# Minibinder variants against regulator of nucleoside diphosphate kinase

The starting design is a 75-residue helical minibinder that lays its first helix across strands of the target, regulator of nucleoside diphosphate kinase, while three more helices meet the surrounding surface. All structures and outcomes here are computed predictions, and none has been measured.

Target sequence: MTAPSITLTRLDVQRLERLIDSLDDTLPGVIALQTELDRADTLVGHDEVPADVVTMNSRVHCREESSGKDYHLTLVYPKDANADEGKISILAPVGSALLGLKVGQHIDWPAPGGKTLKLTLLEVESQPAQGGHFPE

Starting binder: SKILSDDEITDILLKLLMFAGPEKHTQKLVKLATANEENFRKMISLLDEGMSLVKGKPIAFSALKEFRDKVKAAH

Predicted starting complex, target first:
Amino acid sequence: MTAPSITLTRLDVQRLERLIDSLDDTLPGVIALQTELDRADTLVGHDEVPADVVTMNSRVHCREESSGKDYHLTLVYPKDANADEGKISILAPVGSALLGLKVGQHIDWPAPGGKTLKLTLLEVESQPAQGGHFPE
Amino acid sequence: SKILSDDEITDILLKLLMFAGPEKHTQKLVKLATANEENFRKMISLLDEGMSLVKGKPIAFSALKEFRDKVKAAH
Repeated sequence: MTAPSITLTRLDVQRLERLIDSLDDTLPGVIALQTELDRADTLVGHDEVPADVVTMNSRVHCREESSGKDYHLTLVYPKDANADEGKISILAPVGSALLGLKVGQHIDWPAPGGKTLKLTLLEVESQPAQGGHFPE
Repeated sequence: SKILSDDEITDILLKLLMFAGPEKHTQKLVKLATANEENFRKMISLLDEGMSLVKGKPIAFSALKEFRDKVKAAH
């Protein structure tokens, strides 16, 4: 089984590498993020990224399939994280998994009792590249 | 106090995976997990199982372990 390729923007990679350089490299979130960045095999300009791919600062609509509950989330840098506003850090488990995800794909975690938490990406509601907005 | 349903526990686990880090949010979840002995025992059992299941996913493992440690400390 081969891992699917992921598409990242060069701008996101540059900013994420600066973030990683500024953090304690023994933190699990930093290690995992560096691994994801190393695994990326398609780098594009921000104007070339498909509209249905999650980038940094994208707003998304997800559904957890076992409960049917919908989530409206924004993938942000750690300084902007805010649970009350649905702003999730790139260093959180869901955050790192969302980057580069395409509409229709899902993120799975095994859960107790033989269950699977499955979070399906239903829509990229906004993406900075589509509006020319690149918040820091 | 209210005994958490399976759907509520699933929601808590997902919120831990989404919002690991912000201390305010974590404390709300700890309060729910320690509201009574049944919630505590259910939560610890499920966190232990969940940690075993995600042992190969370091971010998820660390988030669950940190929450488990906080729940135990608050009990």

On binder helix 1, Leu14 and Met18 rest against target Tyr71, Leu17 lies against target Pro93 and Trp109, and Phe19 covers target Ala83, Gly86 and Ile88. Salt bridges join binder Asp11 to target Lys69 and binder Lys24, on helix 2, to target Asp84. Helix 3 follows the target from Pro110 to Gly113, and helix 4 sits by target Pro28, Ala32 and Pro93.

Every mutation is in the binder. Each variant is made from the incumbent, the best design so far, and compared with it. Its mutations carry forward only if it becomes the incumbent.

1. H25L replaces a helix 2 histidine that rests on target Ala83. Predicted binding is about the same, and the starting design stays. The leucine only grazes that alanine, which suggests that close contact from this position adds little.

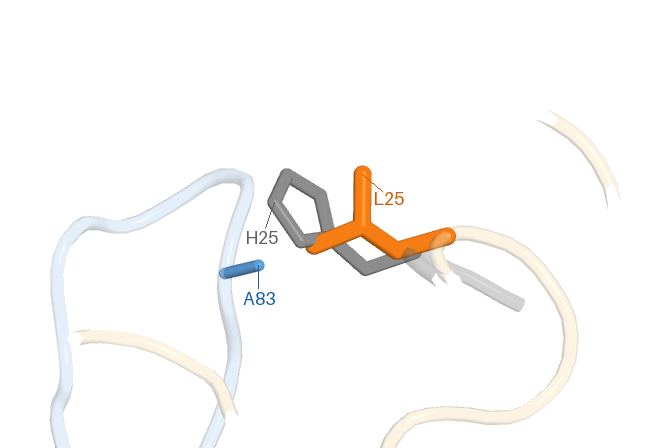
H25L beside target Ala83, with the old side chain in gray, the new one in orange and the target in blue. Each close-up shows one of several predicted models, with close polar atoms joined by dashes; the discussion ignores those that don't recur across predictions.

2. M18L changes the methionine lying against target Tyr71, Leu73, Val94 and Leu119, and I59M changes the helix 4 isoleucine against target Gly29, Ala32, Ala92 and Pro93. The pair leaves predicted binding essentially unchanged. Binder Leu18 loses target Leu73 and Leu119, while binder Met59 adds target Leu91 and Ser96. The loss and gain may cancel, or neither may matter much.

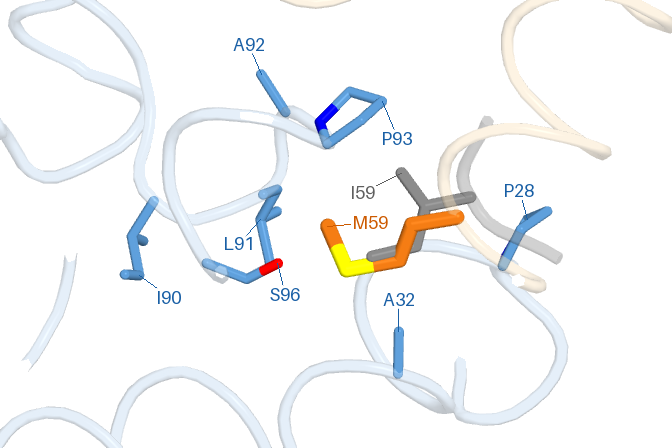
I59M among target Pro28, Ala32, Leu91, Pro93 and Ser96.

3. P22D alters a proline in the loop after helix 1 that has no steady contact with the target. Predicted binding is far stronger, and this variant becomes the incumbent. The aspartate hydrogen-bonds to the backbone of target Ala83. Binder Lys28 also gains a salt bridge to target Asp84, and binder Met18 reaches target Ile88. A carboxylate can accept a hydrogen bond where a proline ring cannot, and removing the ring may also let the neighboring helices settle.

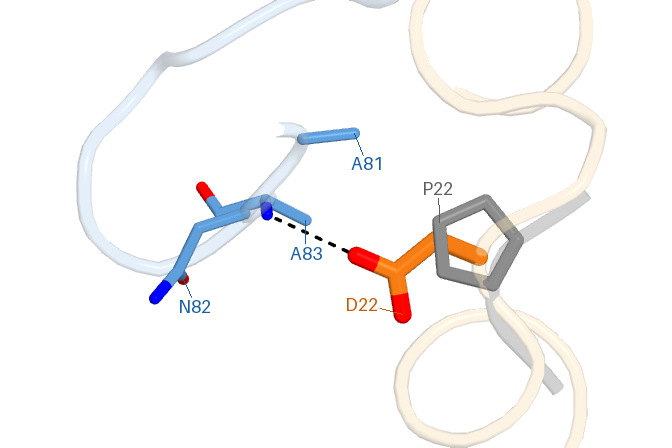
P22D near target Ala81, Asn82 and Ala83.

4. F19L replaces the ring covering target Ala83, Gly86 and Ile88. E49L replaces a helix 3 glutamate that touches target Pro112 and hydrogen-bonds to the backbone of target Gly113. Together they make predicted binding far weaker. Binder Leu19 keeps only target Ala83, binder Leu49 moves to target Pro110, and the pose shifts, with binder Asp22 losing its hydrogen bond. Either the ring or the glutamate could be holding the binder in register.

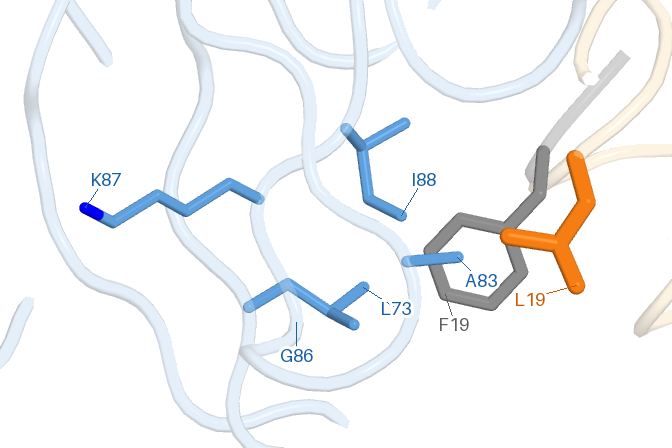
F19L with target Leu73, Ala83, Gly86 and Ile88.

5. L14Y puts tyrosine in place of the leucine against target Glu64 and Tyr71, and E49L again removes the glutamate at target Pro112 and Gly113. This variant is predicted to bind much more weakly. The tyrosine extends to target Leu117 and Leu119, but binder Met18 loses target Ile88 and Leu119, and binder Leu49 has no steady partner. Sharing E49L with variant 4 casts suspicion on the lost glutamate, although crowding by the tyrosine could also contribute.

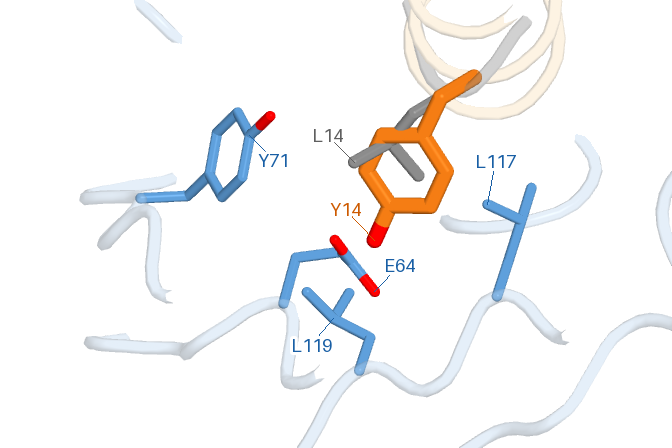
L14Y with target Glu64, Tyr71, Leu117 and Leu119.

6. M18L shortens the methionine that now touches target Tyr71, Leu73, Ile88, Val94 and Leu119, and I59V trims the isoleucine at target Gly29, Ala32 and Pro93. Stronger predicted binding makes this the incumbent. Binder Leu18 keeps target Tyr71, Leu73 and Val94, and binder Val59 keeps target Gly29 and Pro93. Binder Lys57 gains contact with target Pro110 and a hydrogen bond to the backbone of target Asp108. The trimmed interface may seat more easily, but neither mutation can be credited alone.

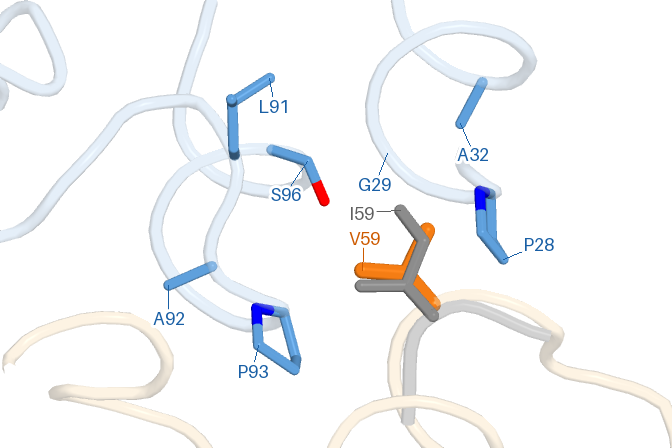
I59V among target Pro28, Gly29, Ala32 and Pro93.

7. V59N puts a polar amide where valine meets target Gly29 and Pro93. Predicted binding strengthens, and the mutation is carried forward. The asparagine lies against target Pro28, Ala32 and Pro93. Elsewhere, binder Asp11 gains a hydrogen bond to target Tyr71 and binder Leu18 reaches target Ile88, while binder Lys57 gives up its recent gains. A compact amide may suit a patch with exposed backbone, though the local contacts do not settle the reason.

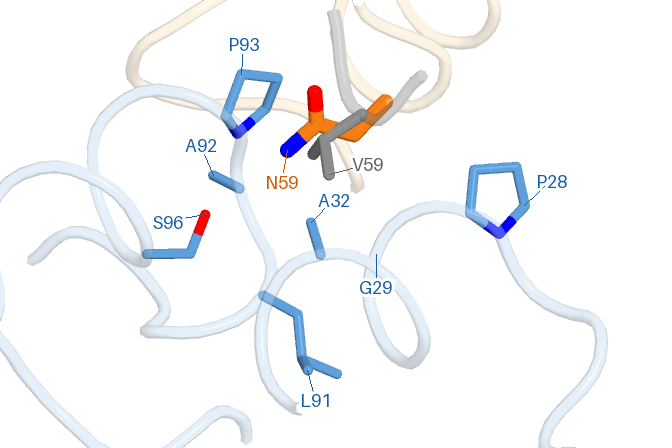
V59N with target Pro28, Gly29, Ala32 and Pro93.

8. K28R and K57R swap two lysines for arginine, the first paired with target Asp84 and the second, in a loop, leaning on target Trp109. There is no appreciable change in predicted binding. Both interactions survive, and binder Arg57 adds a hydrogen bond to the backbone of target Asp108. Either long, positive side chain seems adequate at these positions.

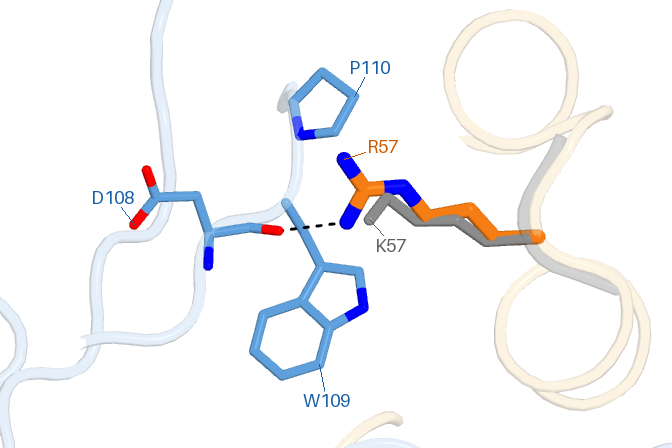
K57R beside target Asp108, Trp109 and Pro110.

9. L53F enlarges the helix 3 leucine lying along target Pro110, Ala111 and Pro112, and P58Y replaces a helix 4 proline that just brushes target Pro28. The result is far weaker predicted binding. The phenylalanine holds only target Pro110, and the tyrosine still scarcely meets the target. The larger ring may fit poorly on this proline-rich stretch, or binder Pro58 may be needed to shape the start of its helix.

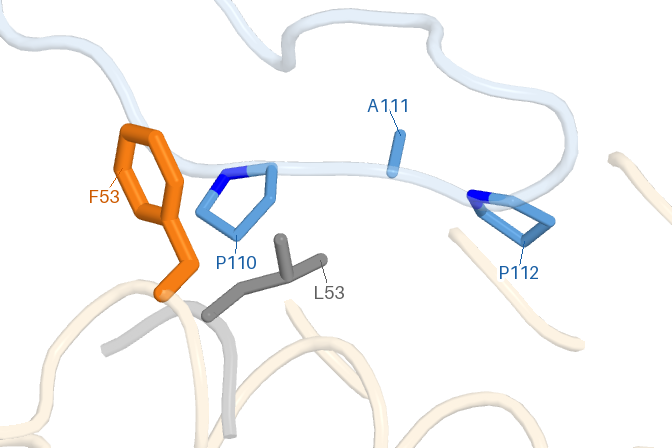
L53F along target Pro110, Ala111 and Pro112.

10. N59K places a lysine where asparagine touches target Pro28, Ala32 and Pro93. Predicted binding weakens sharply. The lysine nevertheless makes broad contact and hydrogen-bonds to target Ser96 and the backbone of target Leu91, while binder Leu18 loses target Ile88. A plausible reason is that partly burying a charge costs more than those bonds repay.

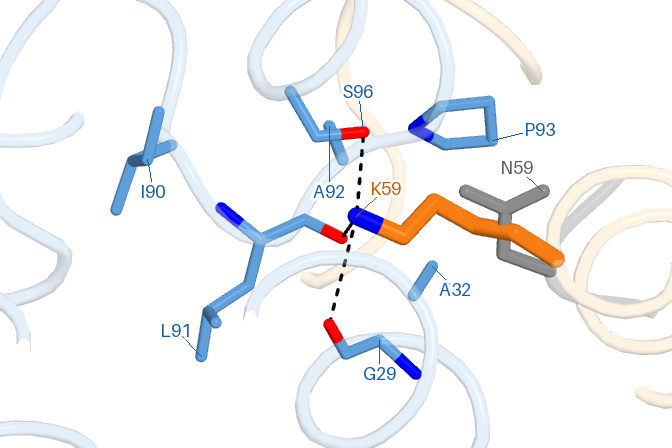
N59K among target Gly29, Ala32, Leu91, Pro93 and Ser96.

11. L17V shortens the helix 1 leucine that sits against target Pro93 and Trp109 and shares a backbone hydrogen bond with target Val94. Binding is predicted to be weaker. Valine keeps that bond and touches target Pro93 and Val94, but no longer reaches the tryptophan. Binder Leu18 also loses target Leu73 and Ile88. The side chain is probably too short to fill this hydrophobic site.

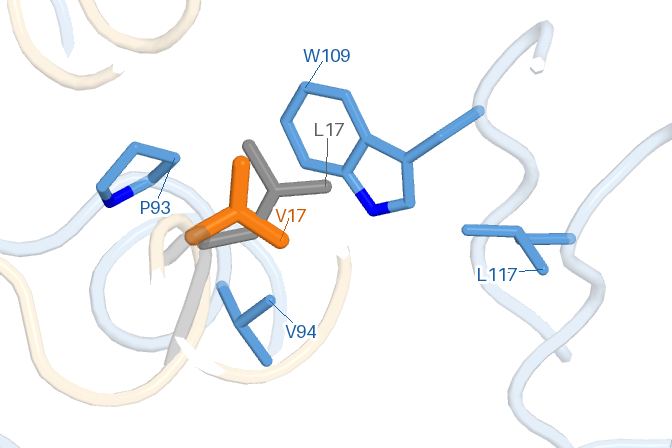
L17V with target Pro93, Val94, Trp109 and Leu117.

12. L14V shortens the leucine against target Glu64 and Tyr71. Predicted binding holds about level. Valine stays on target Tyr71 and trades target Glu64 for Leu117, so a smaller aliphatic side chain appears sufficient here.

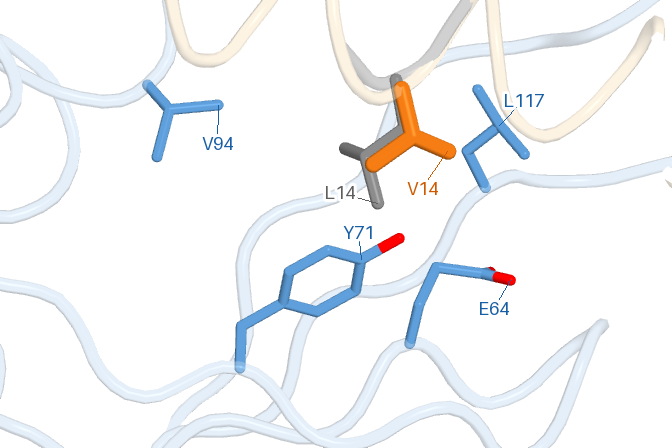
L14V with target Glu64, Tyr71, Val94 and Leu117.

13. D6E lengthens a helix 1 aspartate with no steady target contact, and A20L enlarges a loop alanine resting on target Ala92. Predicted binding is much weaker. The glutamate only skims target Lys115, while the leucine touches target Ala92 and Pro93. These contacts do not explain the loss. Extra bulk could strain the turn after helix 1, but neither mutation is tested alone.

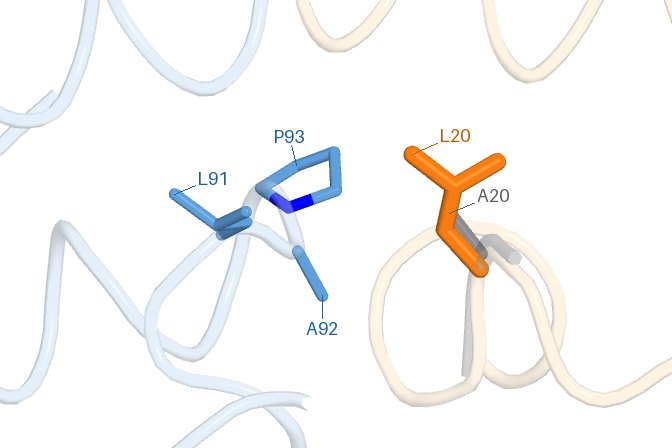
A20L beside target Leu91, Ala92 and Pro93.

14. L46R changes a helix 3 leucine on target Pro112, and N59L changes the asparagine at target Pro28, Ala32 and Pro93. The variant roughly matches the incumbent in predicted binding. Binder Arg46 still touches target Pro112, and binder Leu59 adds target Gly29 and Ala92. Unless the two effects offset each other, position 59 does not strictly need a polar side chain.

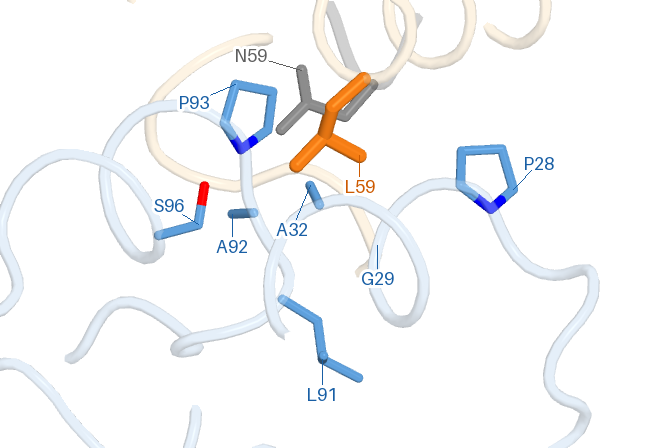
N59L among target Pro28, Gly29, Ala32, Ala92 and Pro93.

15. L18M returns methionine to the position facing target Tyr71, Leu73, Ile88 and Val94, and G50M adds a side chain where a helix 3 glycine hardly reaches target Pro112. Predicted binding is stronger, and both mutations enter the incumbent. Binder Met18 extends to target Leu119, and binder Met50 covers target Pro112, which binder Leu53 releases. Binder Asp7 also gains a salt bridge to target Lys115. Fuller hydrophobic contact at either site could account for the gain.

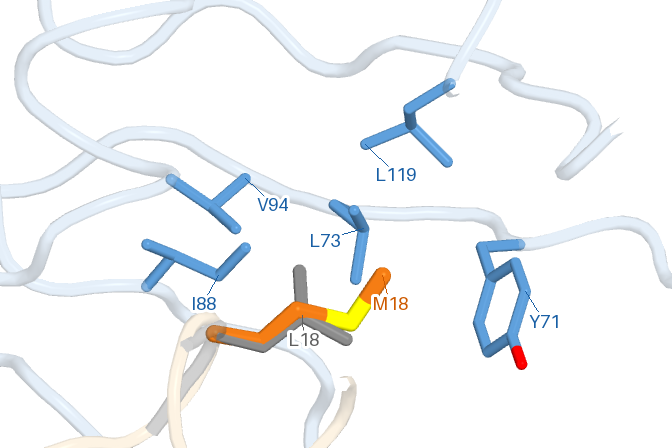
L18M with target Tyr71, Leu73, Ile88, Val94 and Leu119.

16. T10F replaces a helix 1 threonine touching target Leu117, and L17I replaces the leucine at target Pro93 and Trp109. Little changes in predicted binding. The phenylalanine spreads over target Glu64, Ser66, Ala111, Lys115 and Leu117, and the isoleucine keeps the leucine's partners while also resting on target Val94. The wider footprint brings no evident benefit in this pairing.

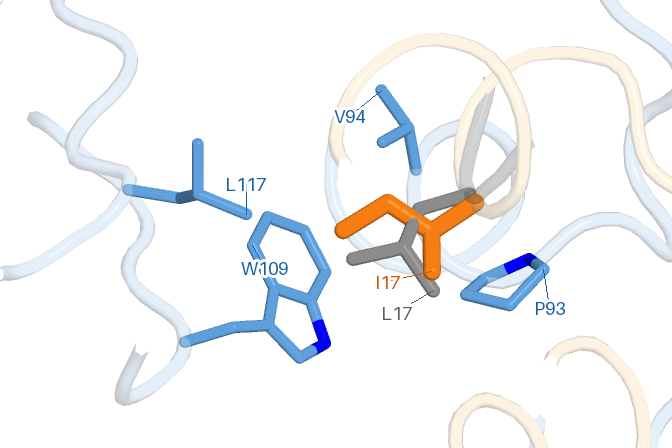
L17I with target Pro93, Val94, Trp109 and Leu117.

17. L17I, at the same site by target Pro93 and Trp109, is paired with S62A, at a helix 4 serine touching target Pro28. Predicted binding stays much as it was. The isoleucine again reaches the tryptophan and the alanine keeps the serine's contact, suggesting that the hydroxyl is dispensable.

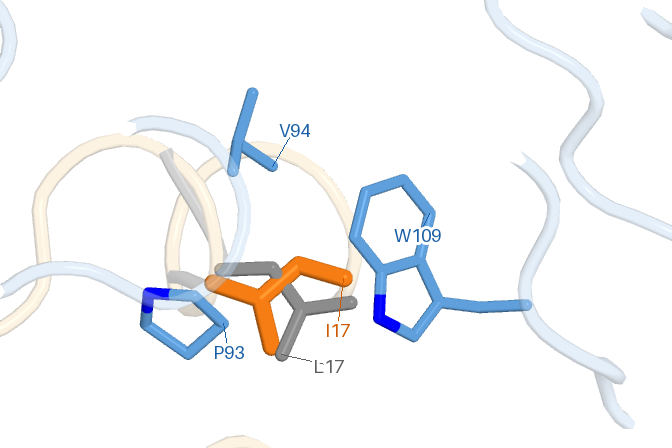
L17I beside target Pro93, Val94 and Trp109.

18. D11E lengthens the aspartate that forms a salt bridge with target Lys69 and a hydrogen bond with target Tyr71. Predicted binding is neither clearly stronger nor weaker. Glutamate preserves both interactions and also lies against the lysine, so the site seems to accept a carboxylate at either length.

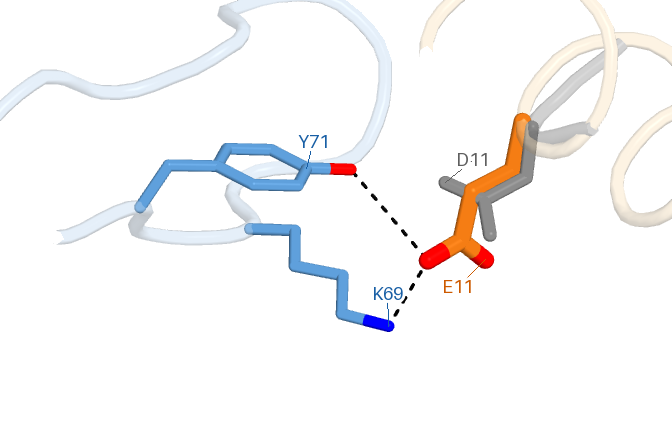
D11E with target Lys69 and Tyr71.

19. L17I alone replaces the leucine against target Pro93 and Trp109. Predicted binding is on a par with the incumbent's. Isoleucine retains these contacts and the backbone hydrogen bond to target Val94. Since it branches near the backbone as valine does, the loss in variant 11 more likely reflects reach than branching. Binder Asn59 loses its hydrogen bonds to the backbone of target Gly29 and Leu91 without apparent cost.

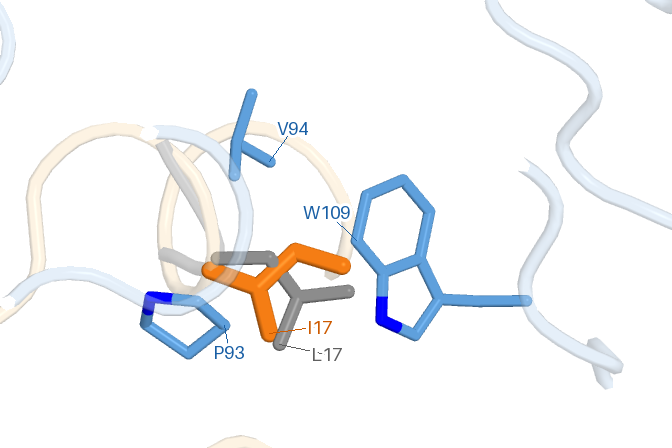
L17I with target Pro93, Val94 and Trp109.

The best design overall is variant 15, whose predicted binding is far stronger than the starting design's and whose interface is modelled with confidence. It carries P22D, G50M and I59N, with position 18 back at methionine.

Final binder: SKILSDDEITDILLKLLMFAGDEKHTQKLVKLATANEENFRKMISLLDEMMSLVKGKPNAFSALKEFRDKVKAAH

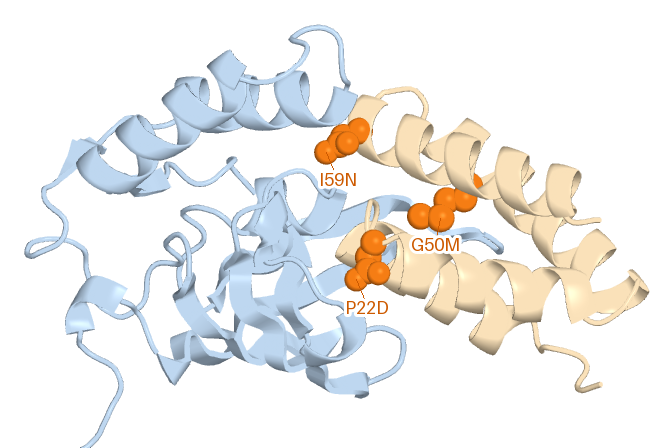
The final complex, with the target in pale blue, the binder in pale orange and side chains that differ from the start as orange spheres.

The predictions favor a hydrophobic face on binder helix 1. Position 17 needs enough reach to meet target Trp109, which leucine and isoleucine have and valine lacks. Position 18 takes methionine or leucine against target Tyr71 and Val94, and position 14 takes leucine or valine. Around this face, the favored design pairs binder acids at 7 and 11 with target Lys115 and Lys69, and binder bases at 24 and 28 with target Asp84. The clearest single gain in predicted binding comes from aspartate in place of proline at binder position 22, beside the backbone of target Ala83.

Along target Pro110 to Gly113, the predictions favor binder Glu49, Met50 and Leu53, though the evidence for each comes from paired mutations. At binder position 59 they favor a neutral side chain, with asparagine ahead of valine, and strongly disfavor lysine. Replacing binder Phe19, Glu49 or Pro58, or adding bulk at 14, 20 or 53, is best avoided until tested singly, since each occurs in a pair with far weaker predicted binding.